# Editing a minibinder against an Immunity protein 40 domain

The target is an Immunity protein 40 domain-containing protein from Pseudomonadota.

Target sequence: MSDLDLLPKYLADKSISEQEIVLPTAEAIEAIDILESQGYLVLGWEGWVKSSNGVIGHQNAPQGTISLEGLSVASAAQLCRETIQKEAAQWLTSNQGSKDELHICITV

Starting binder: MDFIKDYLKKISESDSPQFELLNLLKEIRYYFIENGLTGKKDLEKYQEIAKSIIKYVDENVIKPRQQ

A model of the two together, with the target as the first chain:
């Protein structure tokens, strides 16, 4: 069993990790919505970058955040969605033309 | 879970306490999974522990540094 079992199969199948929820930005936001709706606290997130040759690393990835102010389910989810959207947009701007793929690791 | 105390000391000494805190929470979750604590009640218990640790680190490490 893993945290991916908390998600519907169509989202879980898109994770690049077998143990953690590691999804492209839009899918990560959808996963946060689902976790919030089920009453789970989203504790934080960090960026993972999958290079075009399949190497996964944190080099040049957004650092993410932790839900310090959002001890409630709703506040934690909102903080994570807002910071993901901001940092993913900044990453895309800084990495235009790259074949690298940003993914978001969600901690629940 | 004796590793939690060692990790809290590491967090208190870190230049990046929020990221070390996230790593601690992941290690606790892995501990639950490795010990077969994978049910819904186990996840709820894990999240109660996580909330307590987050509050402790925020009040004793992060907020004092923001002065």
């Amino acid at each position: 069993m893993s945290d991916l079992d908390l998600l519907p199969k169509y989202l879980a199948d898109k994770s690049i990790s077998e143990q953690e929820i590691v999804l492209p930005t839009a899918e990560a936001i959808e996963a946060i919505d689902i976790l919030e709706s089920q009453g789970y606290l989203v504790l934080g997130w960090e960026g993972w970058v999958k290079s075009s040759n399949g190497v996964i690393g944190h080099q040049n990835a957004p650092q993410g955040t932790i839900s310090l102010e959002g001890l409630s389910v709703a506040s934690a989810a909102q903080l994570c969605r807002e910071t993901i959207q901001k940092e993913a947009a900044q990453w895309l701007t800084s990495n235009q033309g790259s074949k690298d793929e940003l993914h978001i690791c969600i901690t629940v | 879970m004796d590793f939690i105390k060692d990790y809290l000391k590491k967090i208190s000494e870190s230049d990046s306490p929020q990221f070390e805190l996230l790593n601690l929470l992941k290690e606790i979750r892995y501990y639950f999974i490795e010990n077969g604590l994978t049910g819904k009640k186990d996840l709820e218990k894990y999240q109660e522990i996580a909330k307590s640790i987050i509050k402790y680190v925020d009040e004793n490490v992060i907020k004092p540094r923001q002065q």

Every structure and binding outcome here is predicted by computation rather than measured.

## Helix 2 and the adjoining loop

Problem: Binder R29 forms a salt bridge with target D3. What does R29K do?

Solution: The modelled interaction gets much stronger, and this variant becomes the current lead. K29 keeps the bridge and hydrogen-bonds to the backbone of target V108, which binder Y46 now touches. Lysine's compact charged tip probably fits between both partners better.

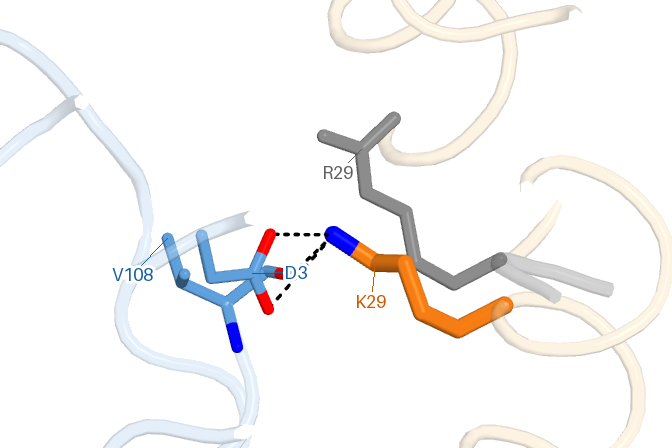
R29K beside target D3 and V108, with the old side chain gray, the new one orange and target residues blue. Dashes in these pictures mark polar contacts in a single prediction; only those that persist from model to model count as bonds in the text.

Problem: Binder Q18 rests against target I66. Does Q18E matter?

Solution: It is predicted to be neutral and is not kept. E18 still touches I66, suggesting that this contact tolerates a charged tip.

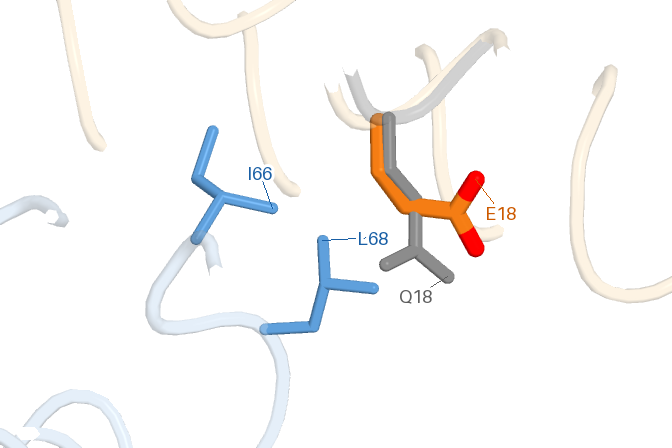
Q18E with target I66 and L68.

Problem: Binder F19 touches target Q63, and binder L21 touches target I66. How do F19L and L21F fare together?

Solution: They are expected to hurt badly and are dropped. Both contacts persist and L19 adds target E46, but binder Y30 and Y46 lose their packing against target E20 and V108, respectively. The binder may sit differently, though this variant cannot separate the edits.

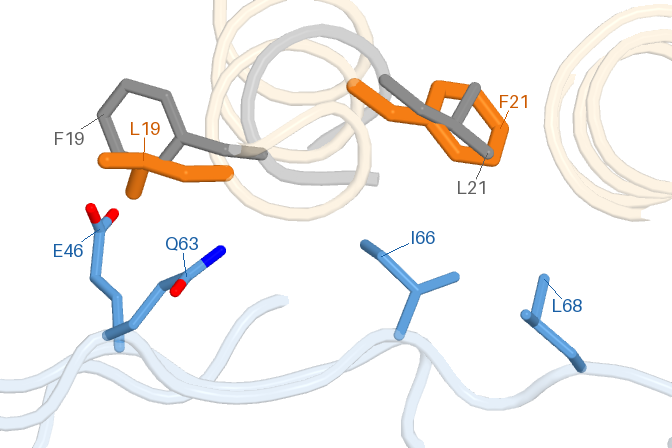
F19L and L21F with target E46, Q63, I66 and L68.

Problem: Binder L25 meets target L43, binder T38 meets target M1, and binder K40 grazes target M1 and Y40. What follows from L25Y, T38I and K40H?

Solution: The combination is predicted to be strongly deleterious, so the current lead stays. Y25 adds target T107 and V108, and H40 hydrogen-bonds to target S2 and D3. However, I38 has no stable contact, and binder Y30 loses its hydrogen bond to target E20. The new contacts may come at the expense of better ones.

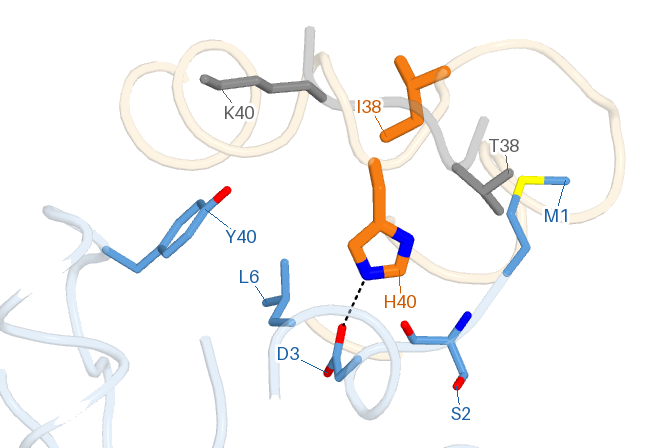
K40H and T38I with target M1, S2, D3, L6 and Y40.

Problem: Binder K29 links target D3 and the V108 backbone. What happens with K29N?

Solution: The modelled interaction gets much weaker, and lysine stays. No reliable binding pose emerges, but removing a positive partner for target D3 is a plausible cause.

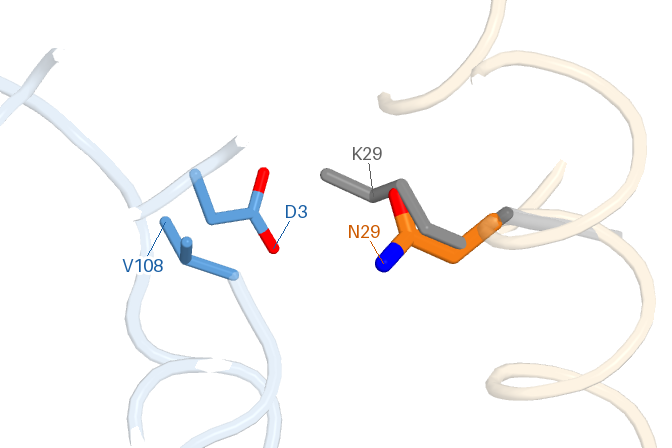
K29N overlaid on the earlier pose, with target D3 and V108.

Problem: Binder T38, in the loop, lies against target M1. What is the effect of T38M?

Solution: The modelled interaction is essentially unchanged, and threonine stays. M38 touches the same residue, so its extra length apparently adds little.

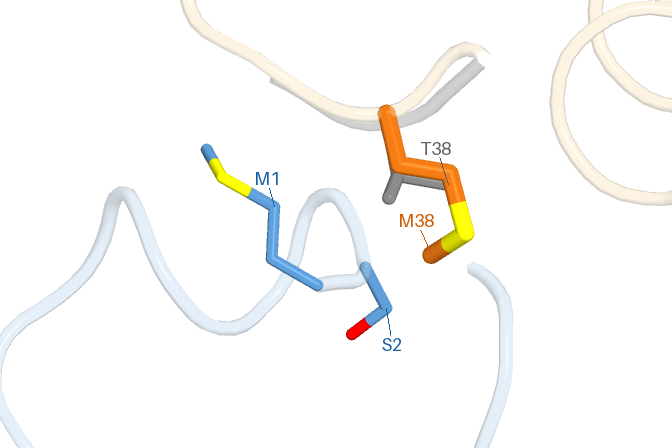
T38M with target M1 and S2.

## Around target I66 and Q63

Problem: Binder L21 contacts target I66. What does L21F do alone?

Solution: It is expected to hurt greatly and is discarded. F21 still meets I66, but binder Y30 and Y46 lose the same packing as when F19L accompanies it. L21F alone thus reproduces that predicted loss, perhaps because its bulky ring shifts the helix.

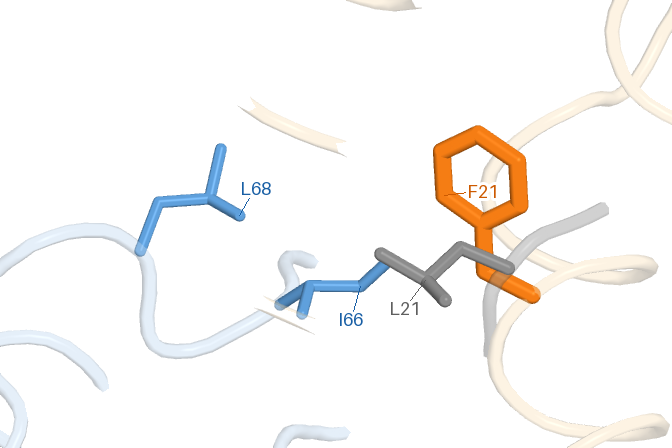
L21F with target I66 and L68.

Problem: Binder F19 sits against target Q63. How does F19I fare?

Solution: It is predicted to be beneficial and joins the current lead. I19 also touches Q63, so the contacts do not explain the gain.

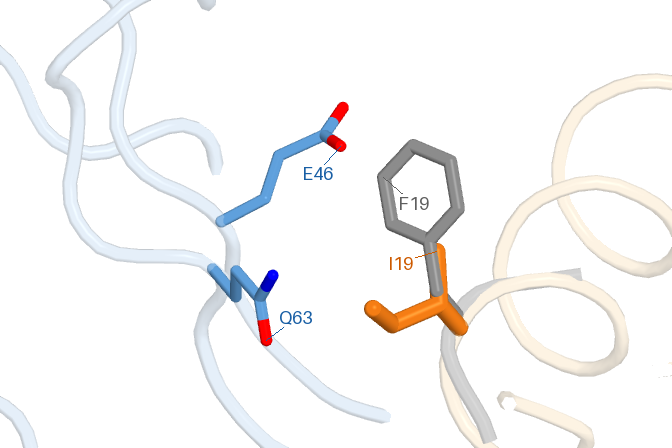
F19I with target E46 and Q63.

## The target's acidic residues and their neighbors

Problem: With I19 in place, binder K29 still bonds to target D3 and V108. What does K29N do here?

Solution: Again it is predicted to be strongly deleterious and is not kept. The pose is uncertain, and the lost salt bridge to D3 remains the likely reason.

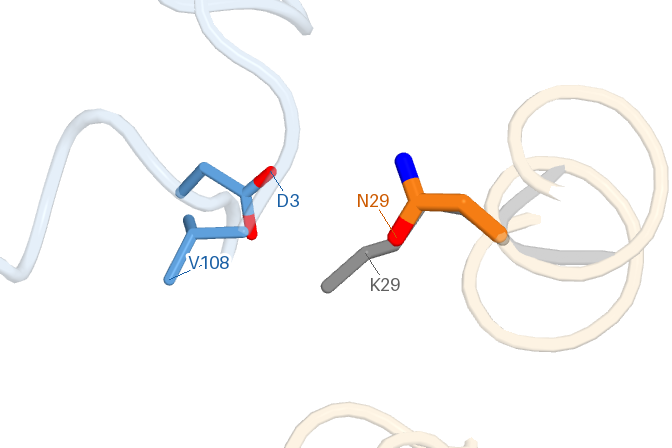
K29N placed on the earlier pose, beside target D3 and V108.

Problem: Binder Q18 touches target I66, binder K29 bonds to target D3 and V108, and binder Y46 rests on target L43 and V108. What about Q18K, K29N and Y46R together?

Solution: The set is expected to help, and all three edits carry forward. R46 now forms a salt bridge with target D3, while both R46 and N29 hydrogen-bond to the target's V108 backbone. K18 touches target I66 and L68. Arginine plausibly takes over the charge pairing and makes N29 acceptable, although no variant isolates its contribution.

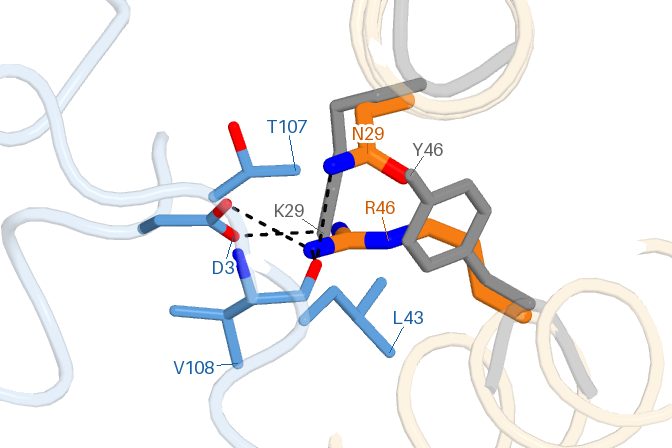
Y46R and K29N with target D3, L43, T107 and V108.

Problem: Binder L21 and I62 touch target I66 and L68, respectively, and binder K26 forms salt bridges with target E20 and E46. What do L21K, K26M and I62K do?

Solution: The modelled interaction weakens sharply, and the current lead stands. The variant cannot be placed reliably. It puts charges beside hydrophobic residues and removes one from between two acids, and any of these edits could be responsible.

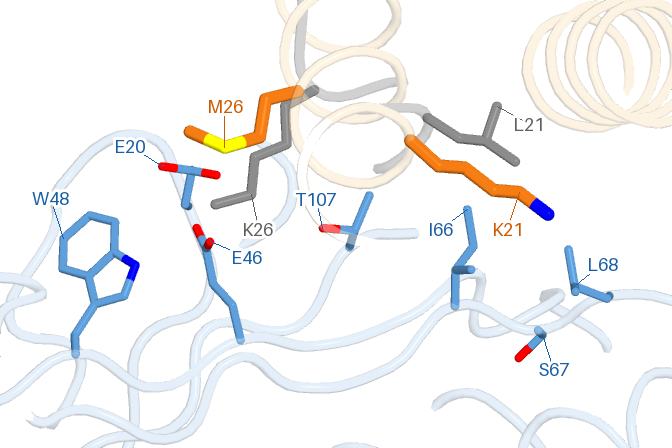
K26M and L21K overlaid on the earlier pose, with target residues including E20, E46, I66 and L68.

Problem: Binder I19 touches target Q63, while binder L22 nestles among target G44, W45, I66 and T107. What comes of I19H and L22D?

Solution: The pair is expected to hurt severely and is dropped. No dependable pose is found. Burying aspartate's charge in leucine's place is probably costly, though histidine may contribute.

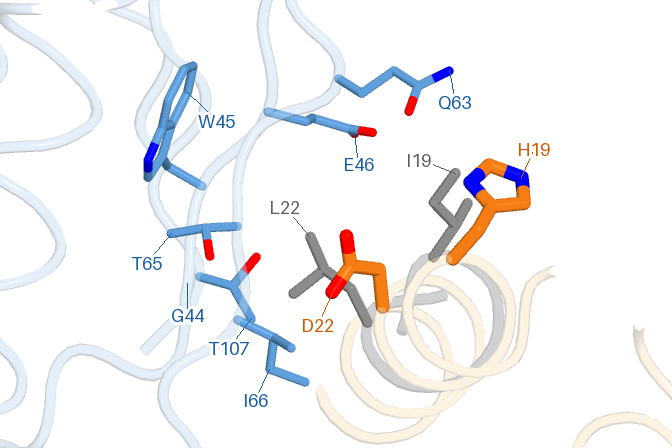
L22D and I19H overlaid on the earlier pose, with target residues including G44, W45, Q63, I66 and T107.

## The target's chain ends and the E69 loop

Problem: Binder I33 only brushes target M1 and Q19. Does I33N make a difference?

Solution: It is predicted to be highly deleterious and is not kept. The binder adopts a different pose, in which N33 has no consistent partner. Isoleucine's faint contacts do not explain so large an effect.

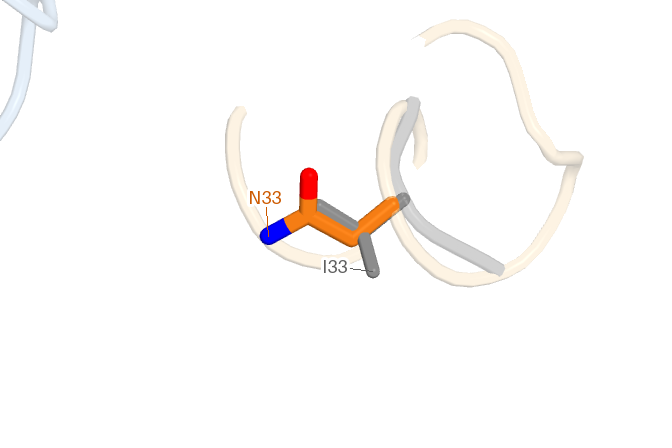
I33N, with the old binder overlaid on the new pose.

Problem: Binder I33 grazes target M1 and Q19, and binder D58 lies near the like charge of target E69. How do I33N and D58N fare together?

Solution: The modelled interaction gets stronger, and both edits enter the current lead. N58 touches target L68 and hydrogen-bonds to E69, while N33 touches target S2 and hydrogen-bonds to D3. Only D58N distinguishes this variant from the previous one, so it accounts for the reversal, probably by relieving repulsion. Whether N33 itself adds anything is unresolved.

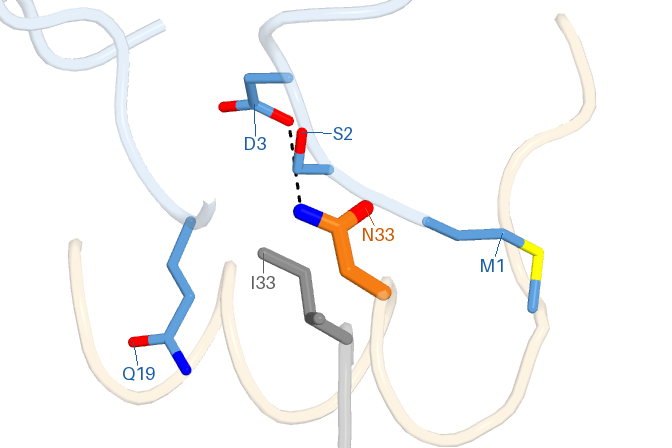
I33N with target M1, S2, D3 and Q19.

Problem: Binder N33 meets target S2 and D3, binder L43 meets target L6 and Y40, and binder R46 bonds to target D3 and V108. What do N33Y, L43F and R46G do?

Solution: They are expected to hurt substantially, and none is kept. F43 adds target V108, but Y33 retains only target S2, and G46 makes no lasting contact. Losing both the salt bridge and the hydrogen bond to target D3 is a likely cause, and glycine may also loosen the helix.

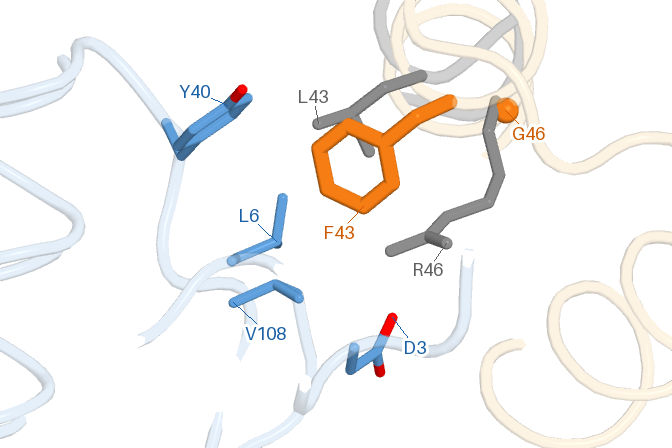
L43F and R46G with target D3, L6, Y40 and V108.

Problem: Binder N29 hydrogen-bonds to the backbone of target V108. What happens with N29R?

Solution: The modelled interaction becomes far weaker, so asparagine stays. R29 forms salt bridges with target D3 and E20, but the backbone bond disappears and binder N33 loses target S2 and D3. As in the starting binder, arginine misses the V108 bond, perhaps because it is too bulky here.

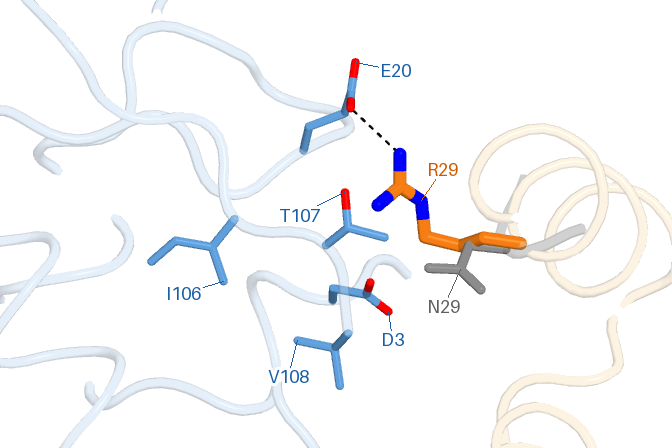
N29R with target D3, E20, I106, T107 and V108.

## The whole interface

The best design carries Q18K, F19I, R29N, I33N, Y46R and D58N, and its modelled interaction is far stronger than the starting binder's.

Final binder: MDFIKDYLKKISESDSPKIELLNLLKEINYYFNENGLTGKKDLEKRQEIAKSIIKYVNENVIKPRQQ

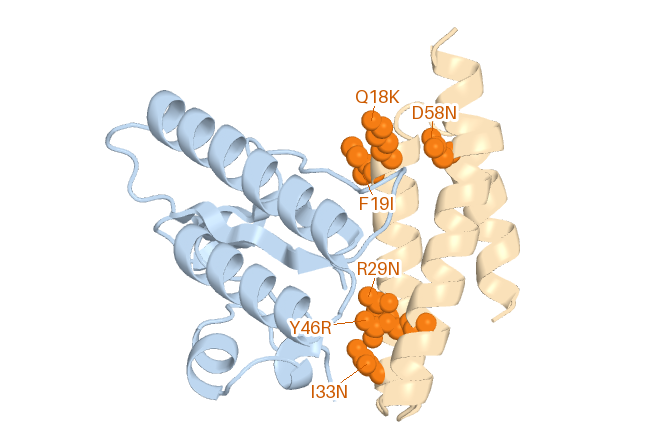
The final complex, with the target pale blue, the binder pale orange and side chains that differ from the start as orange spheres.

The predictions favor a positive partner for target D3 together with hydrogen bonding to the target's V108 backbone. Binder K29 supplies both, as does R46 alongside N29. Near target E69, they favor neutral asparagine over aspartate at binder position 58, at least when N33 is present.

The favored designs also retain binder K26 between target E20 and E46, with binder Y30 bonded to E20. Leucines at binder positions 21, 22 and 25 cover the target's I66, T107 and L43 surface, although the evidence for positions 22, 25 and 26 comes from combined edits.

In the binder, the predictions argue against phenylalanine at 21, arginine at 29, N29 without another positive partner for target D3, and N33 without N58. More tentatively, they disfavor charges at the hydrophobic contacts made by binder positions 21, 22 and 62.